The binder covers a mostly helical surface of FliM, a flagellar motor switch protein from Caulobacter vibrioides. On this surface, leucines and a phenylalanine lie alongside a histidine and charged side chains of both signs. The binder, a 118-residue minibinder, meets them with its second and third helices. All structures and binding effects here are computed, not measured.

Target sequence: MADELDDQAAMAQWASENPPGGGEGVNEFGDFSGGMGGWDDGGGDGASERILNQDEIDSLLGFDLSGDGSDDRTGIRAIINSALVSYERLPMLEIVFDRLVRLMTTSLRNFTSDNVEVSLDNISSIRFGDYLNSIPLPAILAVFRAEELDNYGLLTVDSNLIYSIVDVLLGGRRGTAAMRIEGRPYTTIERVLVQRMIEVVLHDLKSAFEPLHPVSFSLDRLETNPRFAAIARPANAAILVKLRIDMEDRGGRIELLLPYATLEPIRKMLLQQFMGEKFGRDNIWEGHLATELWTTQMEVRAVLDEQQVPLSRVLNMQVGDTLMLNATPDSLVELRAGAIPLTRGRMGRRNHSIAVRAEAPLTPAAKKAVQKLK

Starting binder sequence: SDEELEEIKQRVAELLDKIIQLAERLEEAGDPELLRKLEEEIYELLLEVWVLQIELVKLEEGDPEELDKLIEALLELEELIRILLQALEQMRDGDPEKAEELLKRAEELIREVEELKK

Each mutant is built on and compared with the reference, the best design so far, which at first is the starting binder. All substitutions are in the binder.

## Mutant 1: Val57→Leu

Val57, on helix 2, has no lasting contact with FliM. Bearing the Val57→Leu substitution, the binder is predicted to bind more strongly, and this mutant becomes the reference. Leu57 makes no lasting contact either, so the contacts do not explain the gain.

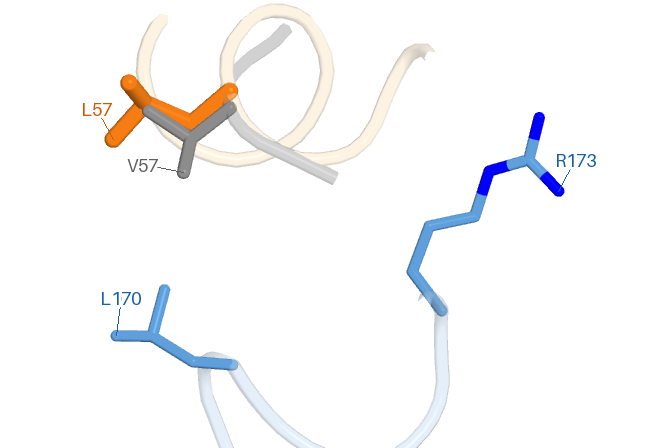
Val57→Leu with FliM Leu170 and Arg173, showing the old side chain in gray, the new one in orange and target residues in blue. Only one of the repeated predictions is pictured each time, with dashes for its possible hydrogen bonds; the discussion ignores those that don't recur across predictions.

## Mutant 2: Arg92→His

Arg92, on helix 3, has no regular partner on the target. After Arg92→His, the modelled binder holds on about as tightly as the reference, which stays unchanged. His92 also finds no partner, so the exchange probably matters little to this interface.

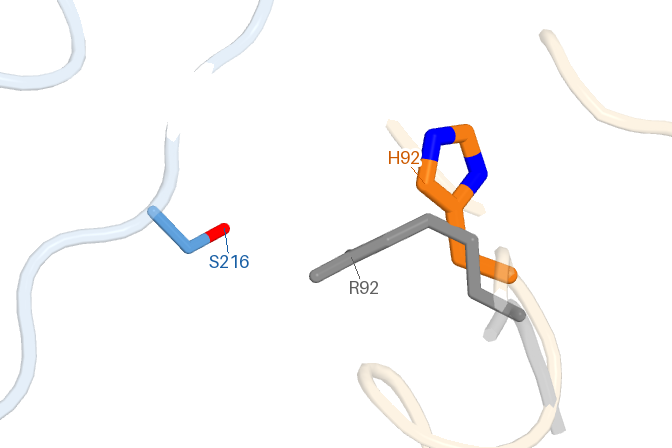
Arg92→His with FliM Ser216.

## Mutant 3: Lys58→Val

Lys58, on helix 2, hydrogen-bonds to the backbone of FliM Leu169 and rests against FliM Leu170 and Arg173. In predicted binding, Lys58→Val makes the binder far inferior to the reference, so Lys58 stays. The mutant has no reliable placement on the target. Valine is short and lacks an amino group, so it likely loses both the packing and the hydrogen bond.

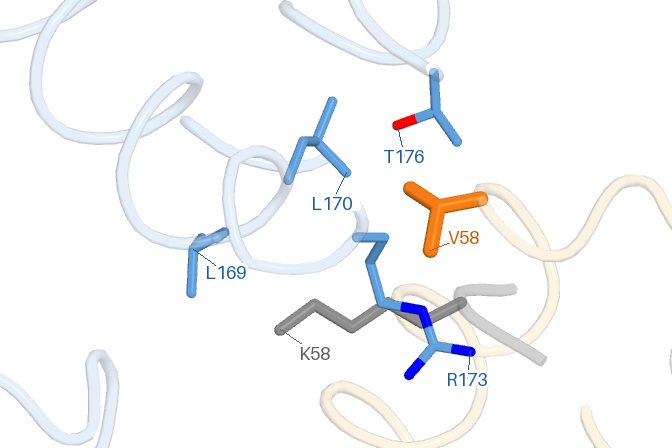
Lys58→Val with FliM Leu169, Leu170, Arg173 and Thr176.

## Mutant 4: Arg82→Ala

Arg82, on helix 3, forms a salt bridge with FliM Glu199. Relative to the reference, Arg82→Ala greatly weakens the computed association and is dropped. No well-defined binding mode remains. Alanine has neither charge nor reach, which suggests that the link to Glu199 helps anchor helix 3.

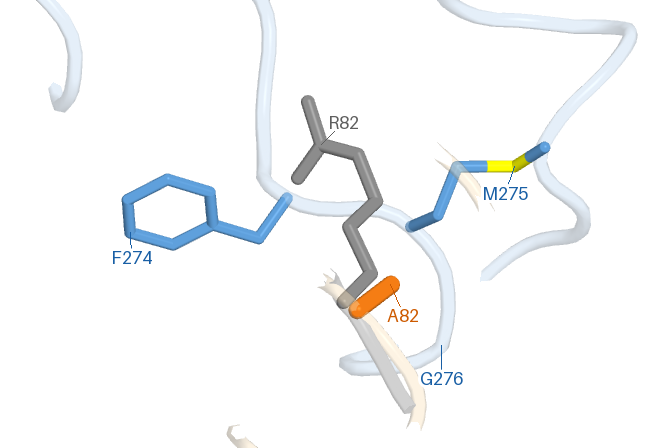
Arg82→Ala, with the old binder overlaid on the new pose and FliM Phe274, Met275 and Gly276 drawn.

## Mutant 5: Trp50→Glu + Val51→Arg

On helix 2, Trp50 lies against FliM Phe111, Arg196 and Glu199, while Val51 has no persistent contact. Bearing both substitutions, the binder is predicted to bind far less strongly, and neither is kept. Its position on FliM becomes uncertain. Replacing a broad aromatic ring with an acid beside the target's Glu199 is a plausible cause, though Arg51 may contribute.

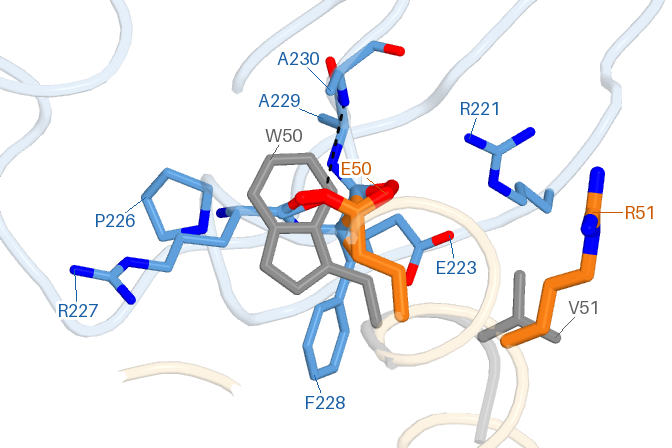
Trp50→Glu + Val51→Arg, with the old binder overlaid on the new pose and FliM residues including Arg221, Glu223, Arg227 and Phe228.

## Mutant 6: Tyr43→Trp + Val51→Lys

Tyr43, on helix 2, leans on FliM His203, and Val51 is still unengaged. After Tyr43→Trp + Val51→Lys, the binder is expected to hold on far more tightly than the reference, and both substitutions carry forward. Trp43 spreads across FliM Glu199, Val200 and His203, while Lys51 hydrogen-bonds to the side chain and backbone of FliM Asn110. The larger ring probably buries more surface, and lysine reaches a polar partner that valine cannot, but their shares of the gain cannot be separated.

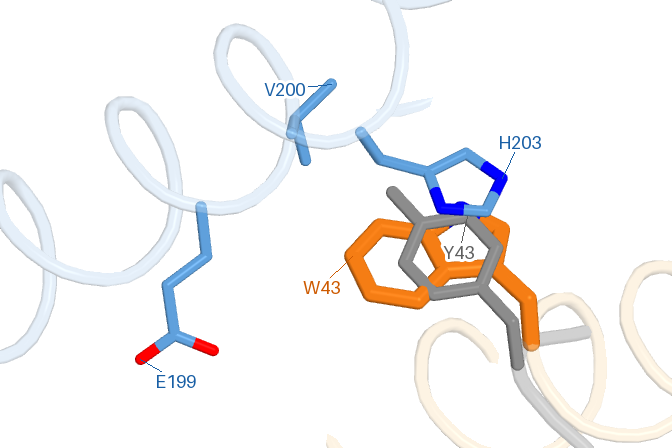
Tyr43→Trp with FliM Glu199, Val200 and His203.

## Mutant 7: Gln53→Glu

Gln53, on helix 2, hydrogen-bonds to FliM Arg196. In computed binding, Gln53→Glu leaves the binder on par with the reference and is not adopted. Glu53 forms a salt bridge with the same arginine, and binder Arg92 gains one with FliM Glu148. The cost of stripping water from these charges may offset their attraction.

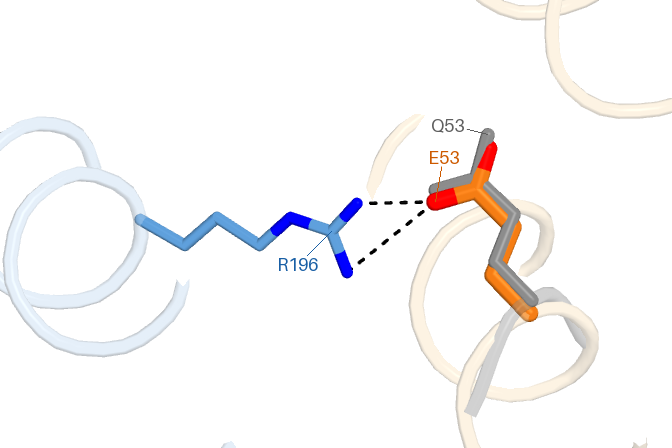
Gln53→Glu with FliM Arg196.

## Mutant 8: Trp50→Asp + Gln53→Tyr

Trp50 covers FliM Phe111, Arg196 and Glu199, and Gln53 hydrogen-bonds to that arginine. Relative to the reference, this pair sharply weakens the predicted association and is discarded. The model yields no trustworthy arrangement of the complex. As in mutant 5, an acid replaces Trp50, which points to the lost ring without clearing Tyr53.

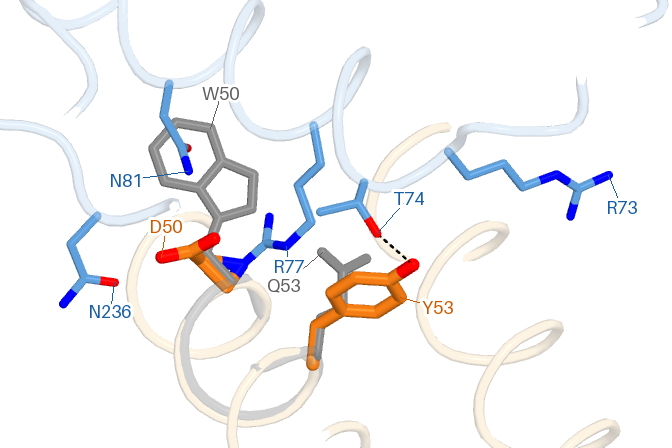
Trp50→Asp + Gln53→Tyr, with the old binder overlaid on the new pose and FliM residues including Arg73, Arg77 and Asn236.

## Mutant 9: Trp43→Tyr + Trp50→Tyr

Trp43 sits on FliM Glu199, Val200 and His203, and Trp50 on FliM Phe111, Arg196 and Glu199. Bearing tyrosine at both positions, the binder is predicted to bind much less strongly, so the tryptophans stay. The mutant no longer docks convincingly. Aromatic character alone seems insufficient, perhaps because the smaller rings cover less surface, although neither substitution is tested alone.

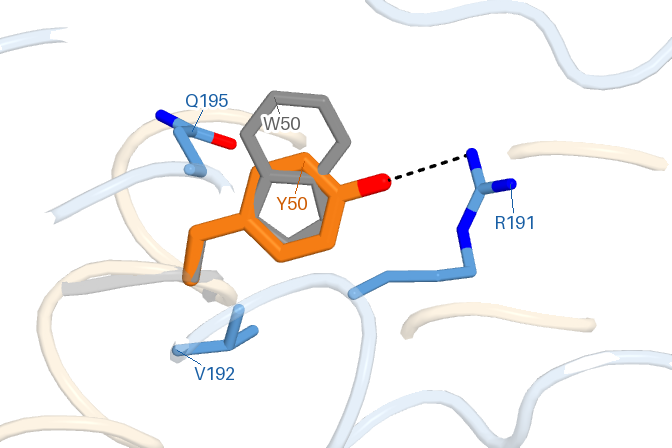
Trp50→Tyr, with the old binder overlaid on the new pose and FliM Arg191, Val192 and Gln195 drawn.

## Mutant 10: Gln53→Tyr + Lys58→Glu

Gln53 hydrogen-bonds to FliM Arg196, while Lys58 engages the target's Leu169 backbone and Leu170. After Gln53→Tyr + Lys58→Glu, the modelled binder holds on far more loosely than the reference, which stands. Its placement is too uncertain to assign contacts. Glutamate cannot donate lysine's hydrogen bond, a likely cause given mutant 3, but Tyr53 may also be responsible.

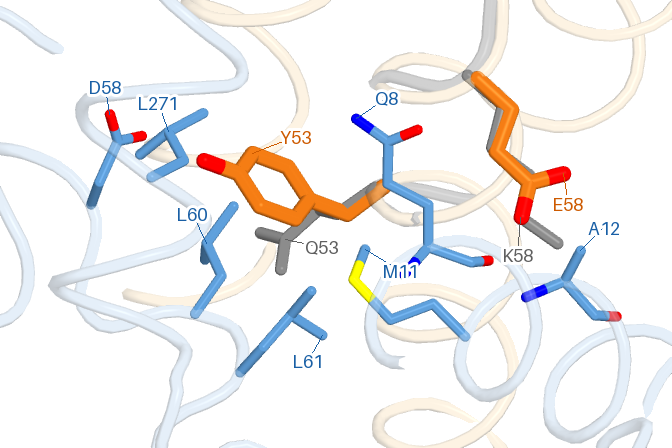
Gln53→Tyr + Lys58→Glu, with the old binder overlaid on the new pose and FliM residues including Met11, Asp58, Leu61 and Leu271.

## Mutant 11: Gln53→Trp + Asp93→Arg

Gln53 has its hydrogen bond to FliM Arg196, and Asp93, on helix 3, sits near the like charge of FliM Glu148. In predicted binding, the two substitutions make the binder slightly superior, and it becomes the reference. Trp53 lies against FliM Ile189, Val192 and Arg196, while Arg93 rests on FliM Glu147 and forms a salt bridge with it. Binder Lys51 loses its bond to the backbone of FliM Asn110. The small gain could come from added packing, better charge matching or both.

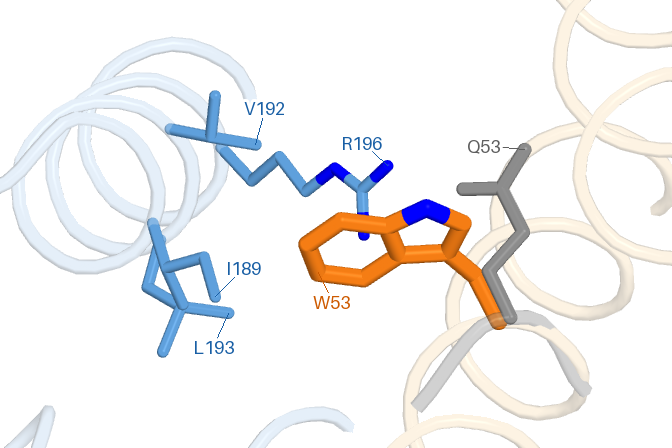
Gln53→Trp with FliM Ile189, Val192, Leu193 and Arg196.

## Mutant 12: Arg82→Tyr

Arg82 still pairs with FliM Glu199. Relative to the reference, Arg82→Tyr weakens the computed association and is not retained. Tyr82 touches and hydrogen-bonds to the glutamate, which may be why the penalty is milder than with alanine, but it supplies no positive charge. Elsewhere, binder Glu40, Trp50 and Trp53 lose contact with FliM His203, Phe111 and Val192, respectively, while binder Leu57 picks up FliM Leu170 and Arg173.

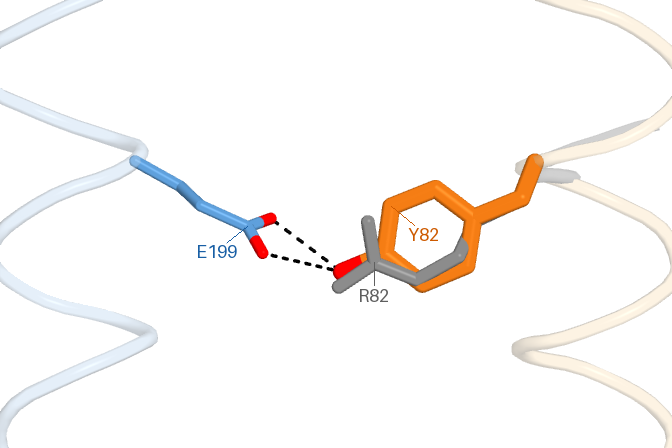
Arg82→Tyr with FliM Glu199.

## Mutant 13: Trp53→Asn + Leu57→Phe

Trp53 covers FliM Ile189, Val192 and Arg196, and Leu57 now also touches that isoleucine. Bearing both substitutions, the binder has roughly unchanged predicted strength, so the reference stays. Asn53 hydrogen-bonds to FliM Arg196, while Phe57 contacts FliM Leu170, Arg173 and Ile189, with a backbone hydrogen bond to Arg173. Binder Lys58 shifts from FliM Leu169 and Leu170 to Gly171 and Arg173, and binder Glu78 loses its salt bridge with FliM Arg196. Packing gained at position 57 may balance that lost at 53.

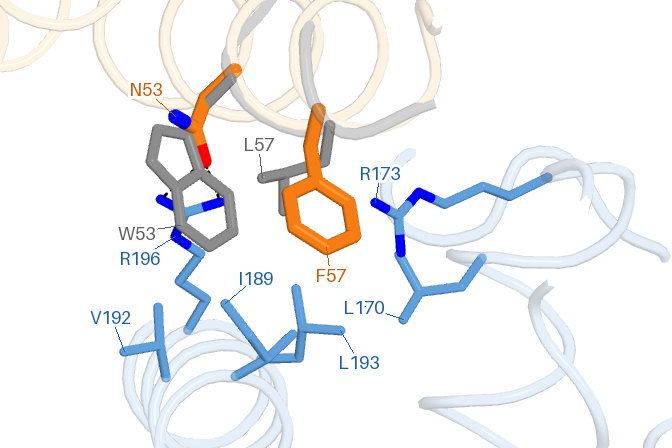
Trp53→Asn + Leu57→Phe with FliM Leu170, Arg173, Ile189, Val192, Leu193 and Arg196.

## Mutant 14: Glu40→His + Trp43→Thr

On helix 2, Glu40 hydrogen-bonds to FliM His203, and Trp43 spans FliM Glu199, Val200 and His203. After Glu40→His + Trp43→Thr, the binder is expected to hold on far more loosely than the reference, and neither is kept. His40 has no lasting partner, and Thr43 only grazes FliM His203. Losing this patch likely outweighs the new contacts of binder Lys51 with FliM Asn110 and binder Glu60 with FliM Arg174, though the two substitutions cannot be judged separately.

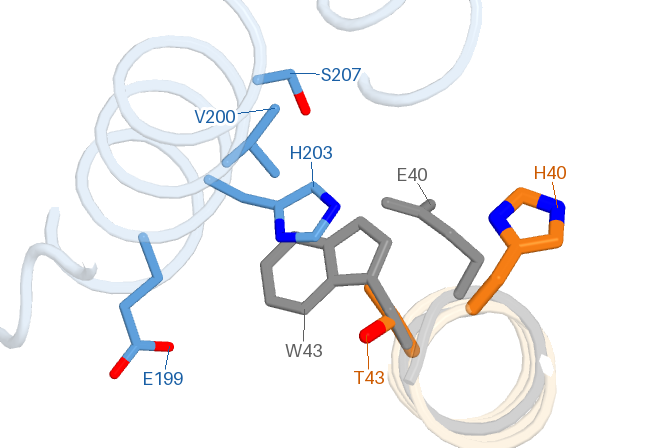
Glu40→His + Trp43→Thr with FliM Glu199, Val200, His203 and Ser207.

## What FliM wants from a binder

The best design is mutant 11, which carries Tyr43→Trp + Val51→Lys + Gln53→Trp + Val57→Leu + Asp93→Arg. It is predicted to bind far more strongly than the starting binder, through a confidently modelled interface.

Final binder sequence: SDEELEEIKQRVAELLDKIIQLAERLEEAGDPELLRKLEEEIWELLLEVWKLWIELLKLEEGDPEELDKLIEALLELEELIRILLQALEQMRRGDPEKAEELLKRAEELIREVEELKK

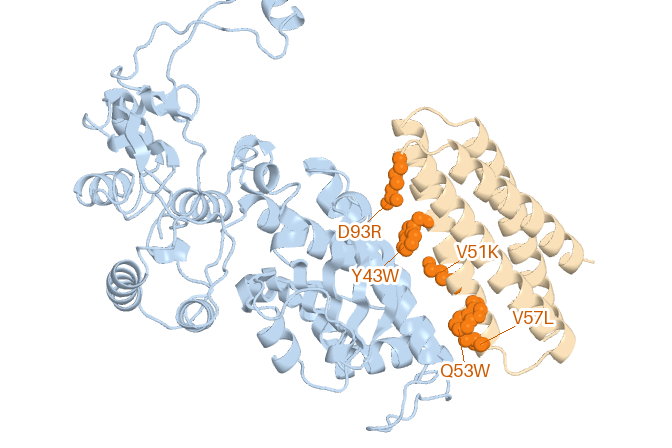
The final complex, with FliM in pale blue, the binder in pale orange and side chains that differ from the start as orange spheres.

The predictions favor large nonpolar side chains along binder helix 2. Trp43 covers the target's Val200 and His203, Trp50 its Phe111 and Arg196, and Ile54, never varied, its Leu169 and Leu193. Binder positions 53 and 57 allow more choice: tryptophan with leucine does about as well as asparagine with phenylalanine, and leucine beats valine at 57.

Around this core, the predictions favor long, basic side chains. Single substitutions support Lys58 against the backbone of FliM Leu169 and Arg82 opposite FliM Glu199. Lys51 beside FliM Asn110 and Arg93 beside FliM Glu147 fit the pattern, though each is tested only alongside another change. Binder acids Glu39, Glu40 and Glu78 meet the target's Lys206, His203 and Arg196, respectively, but another acid at position 53 brings no computed benefit.

The predictions argue against removing the charge and reach of binder residues 58 and 82, and against giving up Trp43 or Trp50: every mutant that replaces either tryptophan, always as one of a pair of substitutions, is predicted to bind far more weakly.